# Antibody Fv substitutions against a nitrite reductase subunit

The target was the nitrite reductase (NADH) small subunit of Escherichia coli.

Target sequence: MSQWKDICKIDDILPETGVCALLGDEQVAIFRPYHSDQVFAISNIDPFFESSVLSRGLIAEHQGELWVASPLKKQRFRLSDGLCMEDEQFSVKHYEARVKDGVVQLRG

Starting Fv, numbered sequentially along each chain: VH: QVQLVQSGAEVKKPGASVKVSCKAFGYTFTLYFIHWVRQAPGQGLEWVGWIDPGSGRPNYAQKFQGRVTMTRDTSISTAYMELSRLRSDDTAVYYCARSNLGIPSLAIWGQGTMVTVSS VL: DIQMTQSPSSVSASVGDRVTIACRASESIDDDLNWYQQRPGKAPQLLIYAASSLQSGVPSRFSGSGSGTDFTLTINSLQPEDFATYYCQQRYGGRLTFGGGTKLEIK

This is the structural model for those sequences.
């Protein structure tokens, strides 16, 4: 179990958006879907196109779960666990994410 | 210089397993997917799968589901492909290849590893 | 899986000739098509990506065209080093498939 790493202030992430950050050499998308401190983290890499783009995707709700649609071809990745809706074999890595004292932290 | 260097030729009996390595040089290993492609003697190219070395997640061609395992060791910038329950029609040269960043094409290829399966 | 069909399977030509190789996808793949050259005993080498973009270091006598389902590789003014096998390859669905190859032989 790796240690928690400080990434950014929660105020650096606008509500209803995501940002890309580095956790070591890994490119991680951090999403803040609501006007709250709730955050989610998945790999920023769209596995269909091997491109670091998921933080720029559109966040949407489907059947009570939050998903991000890739800006490339709109495949959808569940924010809670990285599951790809269109093909589970293309699911992406999920990271633990929290806010502590106004700081977004990741653990991979 | 960017390059991929593969392990040496292997001779195996049916039913055994083989593990081929692919060591990356000259770039940040975790930023690019590694693909595995095989070519039976006198035949065309056949995609086996890819691994994302950053996350460790693989994706396999349907034909190889249940028989192939792709892994990596980021500390030595090395990807691995293990194929189990070998049969004679698995005899092939196995290549690793790296894509271009942001352009999913196989620009960098290893030298190939001959795997021969014979009784 | 998206099937890729190449034609012809082989072609004989002379130095200086113009050769066109066709590749057809079983469904639309936009421009997500690559072309590779493979000389005997060697690993494949990327020639064309995104249907028509020339890989760095590839001579301008090579060109690619097409989108959707129908693609061509054209080699203008064949050189002795161009006698090899050529493969198309798609990556539209995140899983790769190759065409069966076209062997270009000296006449």
């Amino acid at each position: 179990m790796s240690q928690w790493k400080d990434i950014c202030k929660i105020d650096d992430i606008l509500p209803e958006t995501g940002v890309c950050a580095l956790l070591g050499d890994e490119q991680v998308a951090i999403f803040r879907p609501y006007h709250s401190d709730q955050v989610f983290a998945i790999s920023n890499i769209d596995p269909f196109f091997e491109s670091s783009v998921l933080s720029r995707g559109l966040i949407a709700e489907h059947q009570g779960e939050l998903w991000v649609a890739s800006p490339l071809k709109k495949q959808r990745f569940r924010l809670s666990d990285g599951l790809c809706m269109e093909d589970e074999q293309f699911s992406v890595k999920h990271y633990e994410a929290r806010v502590k004292d106004g700081v977004v932290q990741l653990r991979g | 210089q960017v390059q991929l260097v593969q392990s040496g030729a292997e001779v195996k009996k049916p039913g055994a397993s083989v593990k081929v390595s692919c060591k990356a040089f000259g770039y940040t290993f975790t930023l690019y997917f590694i693909h595995w492609v095989r070519q039976a003697p006198g035949q065309g190219l056949e995609w086996v799968g890819w691994i994302d070395p950053g996350s460790g997640r693989p994706n396999y061609a349907q034909k190889f589901q249940g028989r192939v395992t792709m892994t990596r060791d980021t500390s030595i910038s090395t990807a691995y492909m293990e194929l189990s329950r070998l049969r004679s029609d698995d005899t092939a040269v196995y290549y690793c290849a790296r894509s271009n960043l942001g352009i999913p094409s196989l620009a960098i290829w290893g030298q190939g590893t001959m795997v021969t399966v014979s009784s | 899986d998206i099937q890729m069909t190449q034609s012809p399977s082989s072609v004989s030509a002379s130095v200086g000739d113009r050769v066109t190789i066709a590749c057809r996808a079983s469904e639309s793949i936009d421009d997500d098509l690559n072309w590779y050259q493979q000389r005997p005993g060697k690993a494949p080498q990327l020639l064309i990506y995104a249907a028509s973009s020339l890989q760095s270091g590839v001579p301008s006598r090579f060109s690619g065209s097409g989108s959707g389902t129908d693609f061509t590789l054209t080699i203008n003014s064949l050189q002795p080093e161009d006698f090899a096998t050529y493969y198309c390859q798609q990556r539209y669905g995140g899983r790769l498939t190759f065409g069966g190859g076209t062997k270009l032989e000296i006449k």

All structures and binding outcomes were computed rather than measured.

## The CDR-H3 and CDR-L3 loops

Heavy-chain L101P and I103P together were predicted to strengthen binding relative to the starting design. Neither position made a steady target contact before or after, so direct contacts did not explain the gain. Proline restricts the backbone and may have favored a suitable CDR-H3 shape. Both substitutions were carried forward, making this variant the reference.

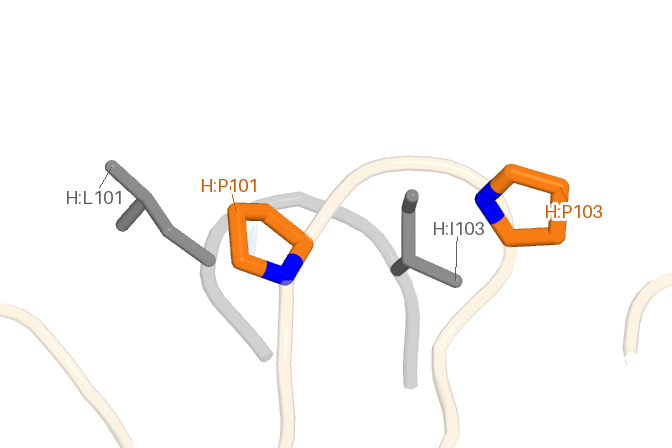
Heavy-chain L101P and I103P, with old side chains gray and new ones orange; target residues, blue in close-ups, are too distant to appear here. Each close-up shows one of several predicted models, with close polar atoms joined by dashes; a bond that most other predictions lack is treated as absent in the text.

Light-chain Y92F was predicted to be tolerated, and the reference was retained. Both rings only grazed target K73, suggesting that the tyrosine hydroxyl contributed little. Elsewhere, heavy-chain packing against target D25 and K93 disappeared without evident cost.

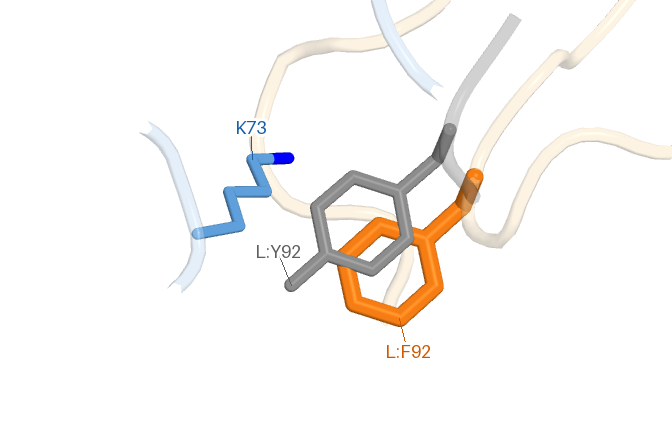
Light-chain Y92F beside target K73.

## CDR-H2 and light-chain position 91

The variant combining heavy-chain G54H with light-chain R91Y was a poorer predicted binder than the reference. Histidine packed against target D25 and E26, where glycine had only brushed E26. Tyrosine rested on target F49, giving up arginine's salt bridge to target E50 and hydrogen bond to the F48 backbone. Heavy-chain F33 also lost contact with target P47. Either new ring could have shifted the fit.

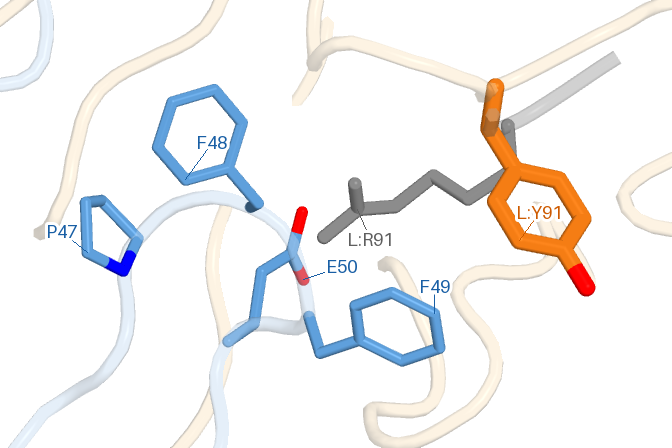
Light-chain R91Y with target P47, F48, F49 and E50.

Pairing heavy-chain N59G with light-chain R91K left predicted binding about the same, and neither was kept. Glycine lost asparagine's hydrogen bond to the target Q89 backbone and its packing against F90. Lysine, also positively charged, preserved the salt bridge to target E50 and hydrogen-bonded to the P47 and F48 backbones. Target K73 switched partners from light-chain D30 to Y92.

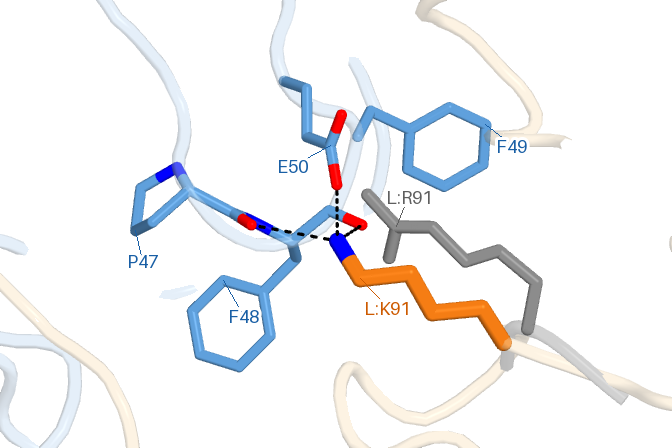
Light-chain R91K beside the target segment from P47 to E50.

Heavy-chain W50V was predicted to be tolerated but was not adopted. Tryptophan had lain against target P47 and F90, whereas the smaller valine only skimmed E50. Heavy-chain N59 lost its hydrogen bond, but heavy-chain R57 gained bonds to the target Q89 and F90 backbones, possibly compensating.

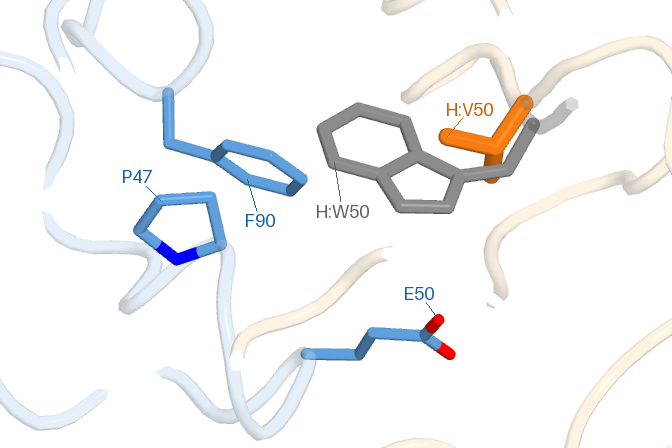
Heavy-chain W50V with target P47, E50 and F90.

Light-chain R91L made little difference to predicted binding, so the reference stood. Leucine kept none of arginine's contacts with target F48 and E50, while heavy-chain P103 gained packing against target F49. The salt bridge therefore appeared dispensable, and its loss alone was unlikely to explain the earlier result with light-chain R91Y.

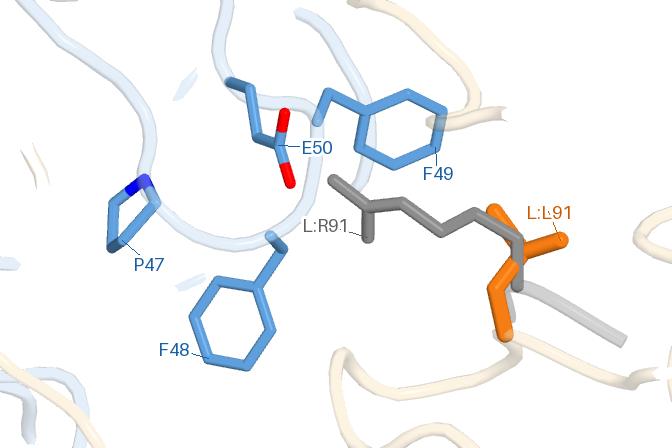
Light-chain R91L with target P47 through E50.

## Around target F49 and the D87–K93 loop

Together, heavy-chain P104N and light-chain R95N were predicted to destabilize the complex severely. In the reference, the proline packed against target F49, while the arginine formed a salt bridge with target D87, hydrogen-bonded to Q89 and lay against F90. The variant could not be placed reliably on the target. Short, neutral asparagine may have suited neither role, but the effects could not be separated.

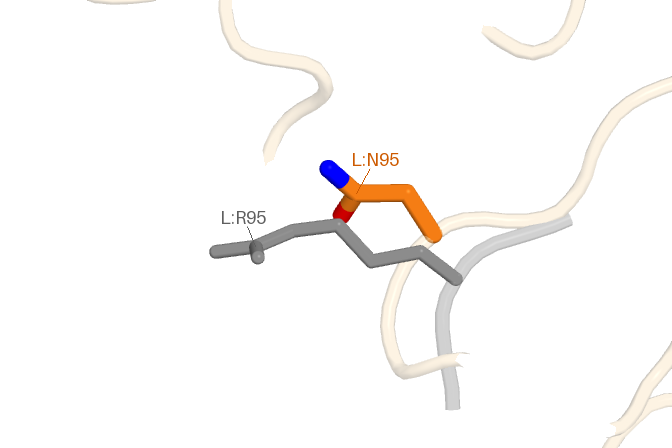
Light-chain R95N, with the old binder superimposed on the new pose and no target residue near enough to draw.

Heavy-chain D52N was predicted to weaken binding. Both side chains made only marginal contact with target I45, which did not explain the decline. Heavy-chain R57 lost its packing against target K93 and heavy-chain N59 its bond to target Q89, while heavy-chain L31 met target Q27. Removing the charge may have altered how CDR-H2 sat.

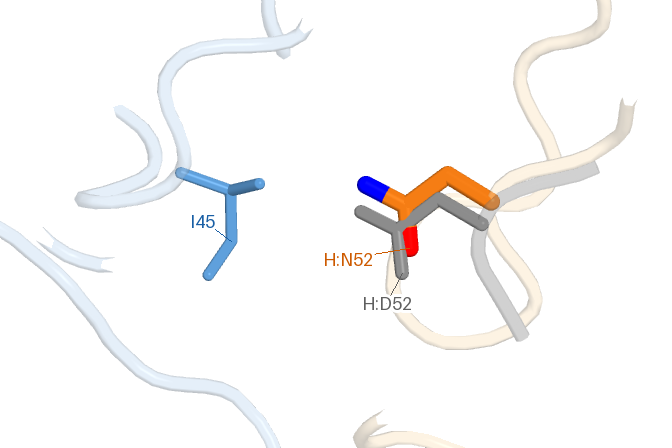
Heavy-chain D52N beside target I45.

Heavy-chain P104W with light-chain G94V gave a far poorer predicted binder, for which no reliable binding geometry emerged. The proline had rested on target F49, and the glycine had lightly touched target F48 and F90. Added bulk or altered backbone preferences in either loop could have been responsible.

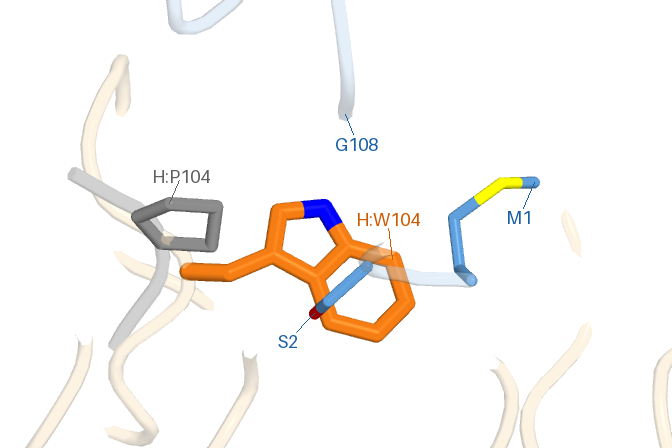
Heavy-chain P104W with target M1, S2 and G108, the old binder overlaid on the new pose.

The combination of heavy-chain R57Y and S99A was predicted to be damaging. Tyrosine preserved arginine's packing against target V92 and K93 but lost its hydrogen bond to the S91 backbone. In CDR-H3, alanine lacked the hydroxyl through which serine had bonded to target E50. Either loss may have mattered, despite new contacts elsewhere with target P47, F48 and F49.

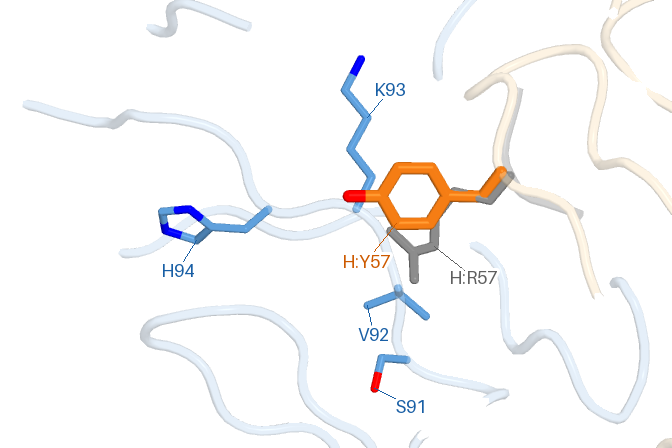
Heavy-chain R57Y with target S91, V92, K93 and H94.

Heavy-chain S99A with light-chain R91N was predicted to be tolerated, leaving the reference unchanged. Both positions lost their polar contacts with target E50, and heavy-chain P103 replaced P104 against target F49. This suggested that heavy-chain R57Y had contributed to the preceding decline, although it was never tested alone.

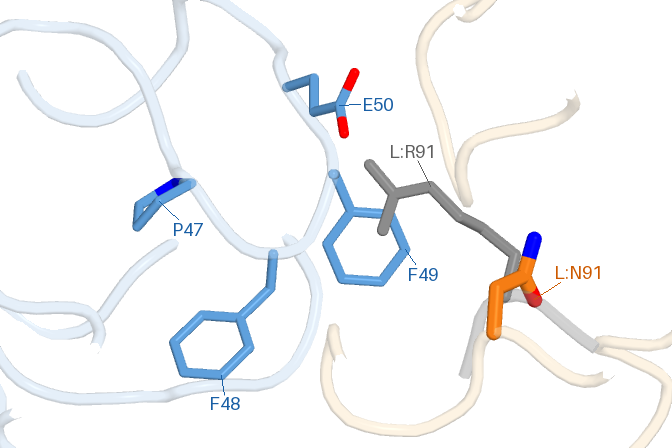
Light-chain R91N with target P47, F48, F49 and E50.

Heavy-chain N59E was predicted to weaken binding greatly. Asparagine had bonded to the target Q89 backbone and packed against F90, whereas the glutamate variant had no dependable placement. Because glycine had been tolerated here alongside light-chain R91K, lost contacts seemed an insufficient explanation. A negative charge near the target loop carrying D87 was a plausible cause.

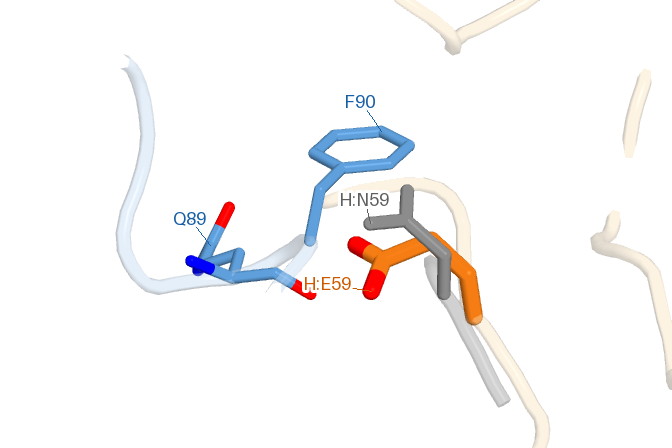
Heavy-chain N59E with target Q89 and F90.

## The tips of CDR-H2 and CDR-L3

Heavy-chain S55N and R57N were jointly predicted to be advantageous, and both entered the reference. Position 55 exchanged packing against target K93 for E26, while the shorter side chain at 57 only grazed target S91 and V92. Light-chain R91 gained a hydrogen bond to the target P47 backbone. Removing a positive charge near target K93 may have helped, but neither substitution could be credited alone.

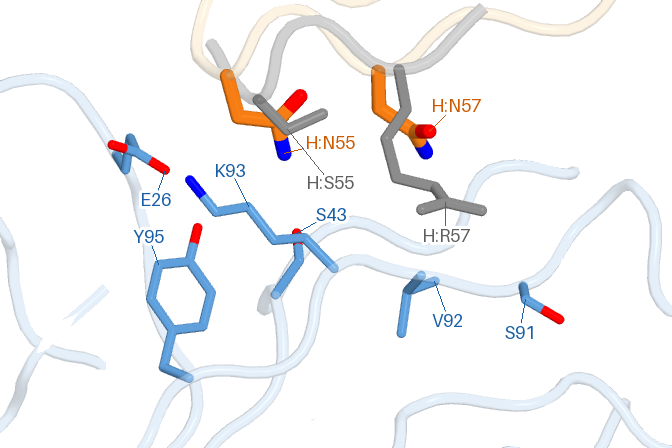
Heavy-chain S55N and R57N with target E26, S43, S91, V92, K93 and Y95.

Light-chain G93L was predicted to stabilize the complex further and was kept. Like glycine, leucine only brushed target F48 and F90, adding a glancing contact with Q75. Light-chain R91 meanwhile lost its bond to target P47 and its salt bridge to E50. The contacts did not account for the gain, although leucine might have restrained the loop or partly shielded the target's aromatic rings.

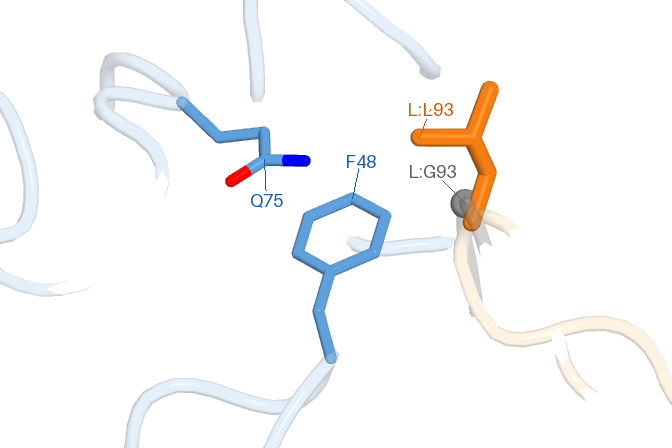
Light-chain G93L with target F48 and Q75.

## The whole interface

The best design carried heavy-chain S55N, R57N, L101P and I103P with light-chain G93L. It was a far better predicted binder than the start, with a confidently modelled interface.

Final Fv: VH: QVQLVQSGAEVKKPGASVKVSCKAFGYTFTLYFIHWVRQAPGQGLEWVGWIDPGNGNPNYAQKFQGRVTMTRDTSISTAYMELSRLRSDDTAVYYCARSNPGPPSLAIWGQGTMVTVSS VL: DIQMTQSPSSVSASVGDRVTIACRASESIDDDLNWYQQRPGKAPQLLIYAASSLQSGVPSRFSGSGSGTDFTLTINSLQPEDFATYYCQQRYLGRLTFGGGTKLEIK

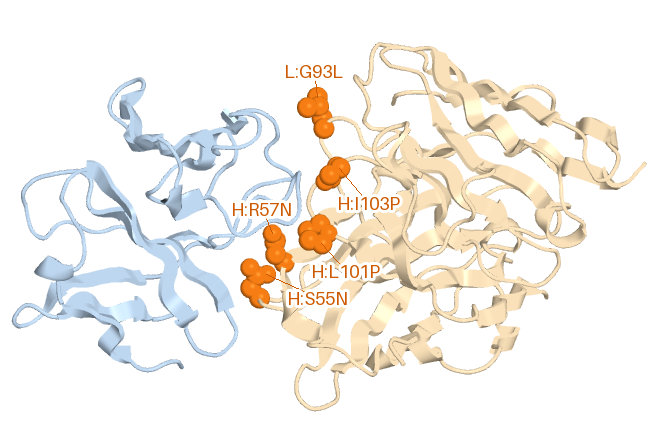
The final complex, with the target pale blue, the binder pale orange and side chains differing from the start as orange spheres.

The predictions favored a binder that engaged the target's P47–E50 and D87–K93 loops together. At the first, heavy-chain F33 and W50 supplied aromatic packing, and heavy-chain H35 and S99 hydrogen-bonded to target E50. A proline-rich CDR-H3 packed there through P101 and P104, with G102 bonding to the target F49 backbone. At the second loop, the long, positive light-chain R95 engaged target D87, Q89 and F90, while the neutral amides of heavy-chain N57 and N59 bonded to the target backbone. Asparagine at heavy-chain 55 and leucine at light-chain 93 completed the favored set.

Heavy-chain 50 and light-chain 91 and 92 allowed some latitude. The predictions disfavored glutamate at heavy-chain 59 and asparagine in place of heavy-chain D52. On evidence from paired substitutions only, they also argued against replacing heavy-chain P104 or light-chain G94 and R95, and against aromatic rings at heavy-chain 54 and 57 or light-chain 91.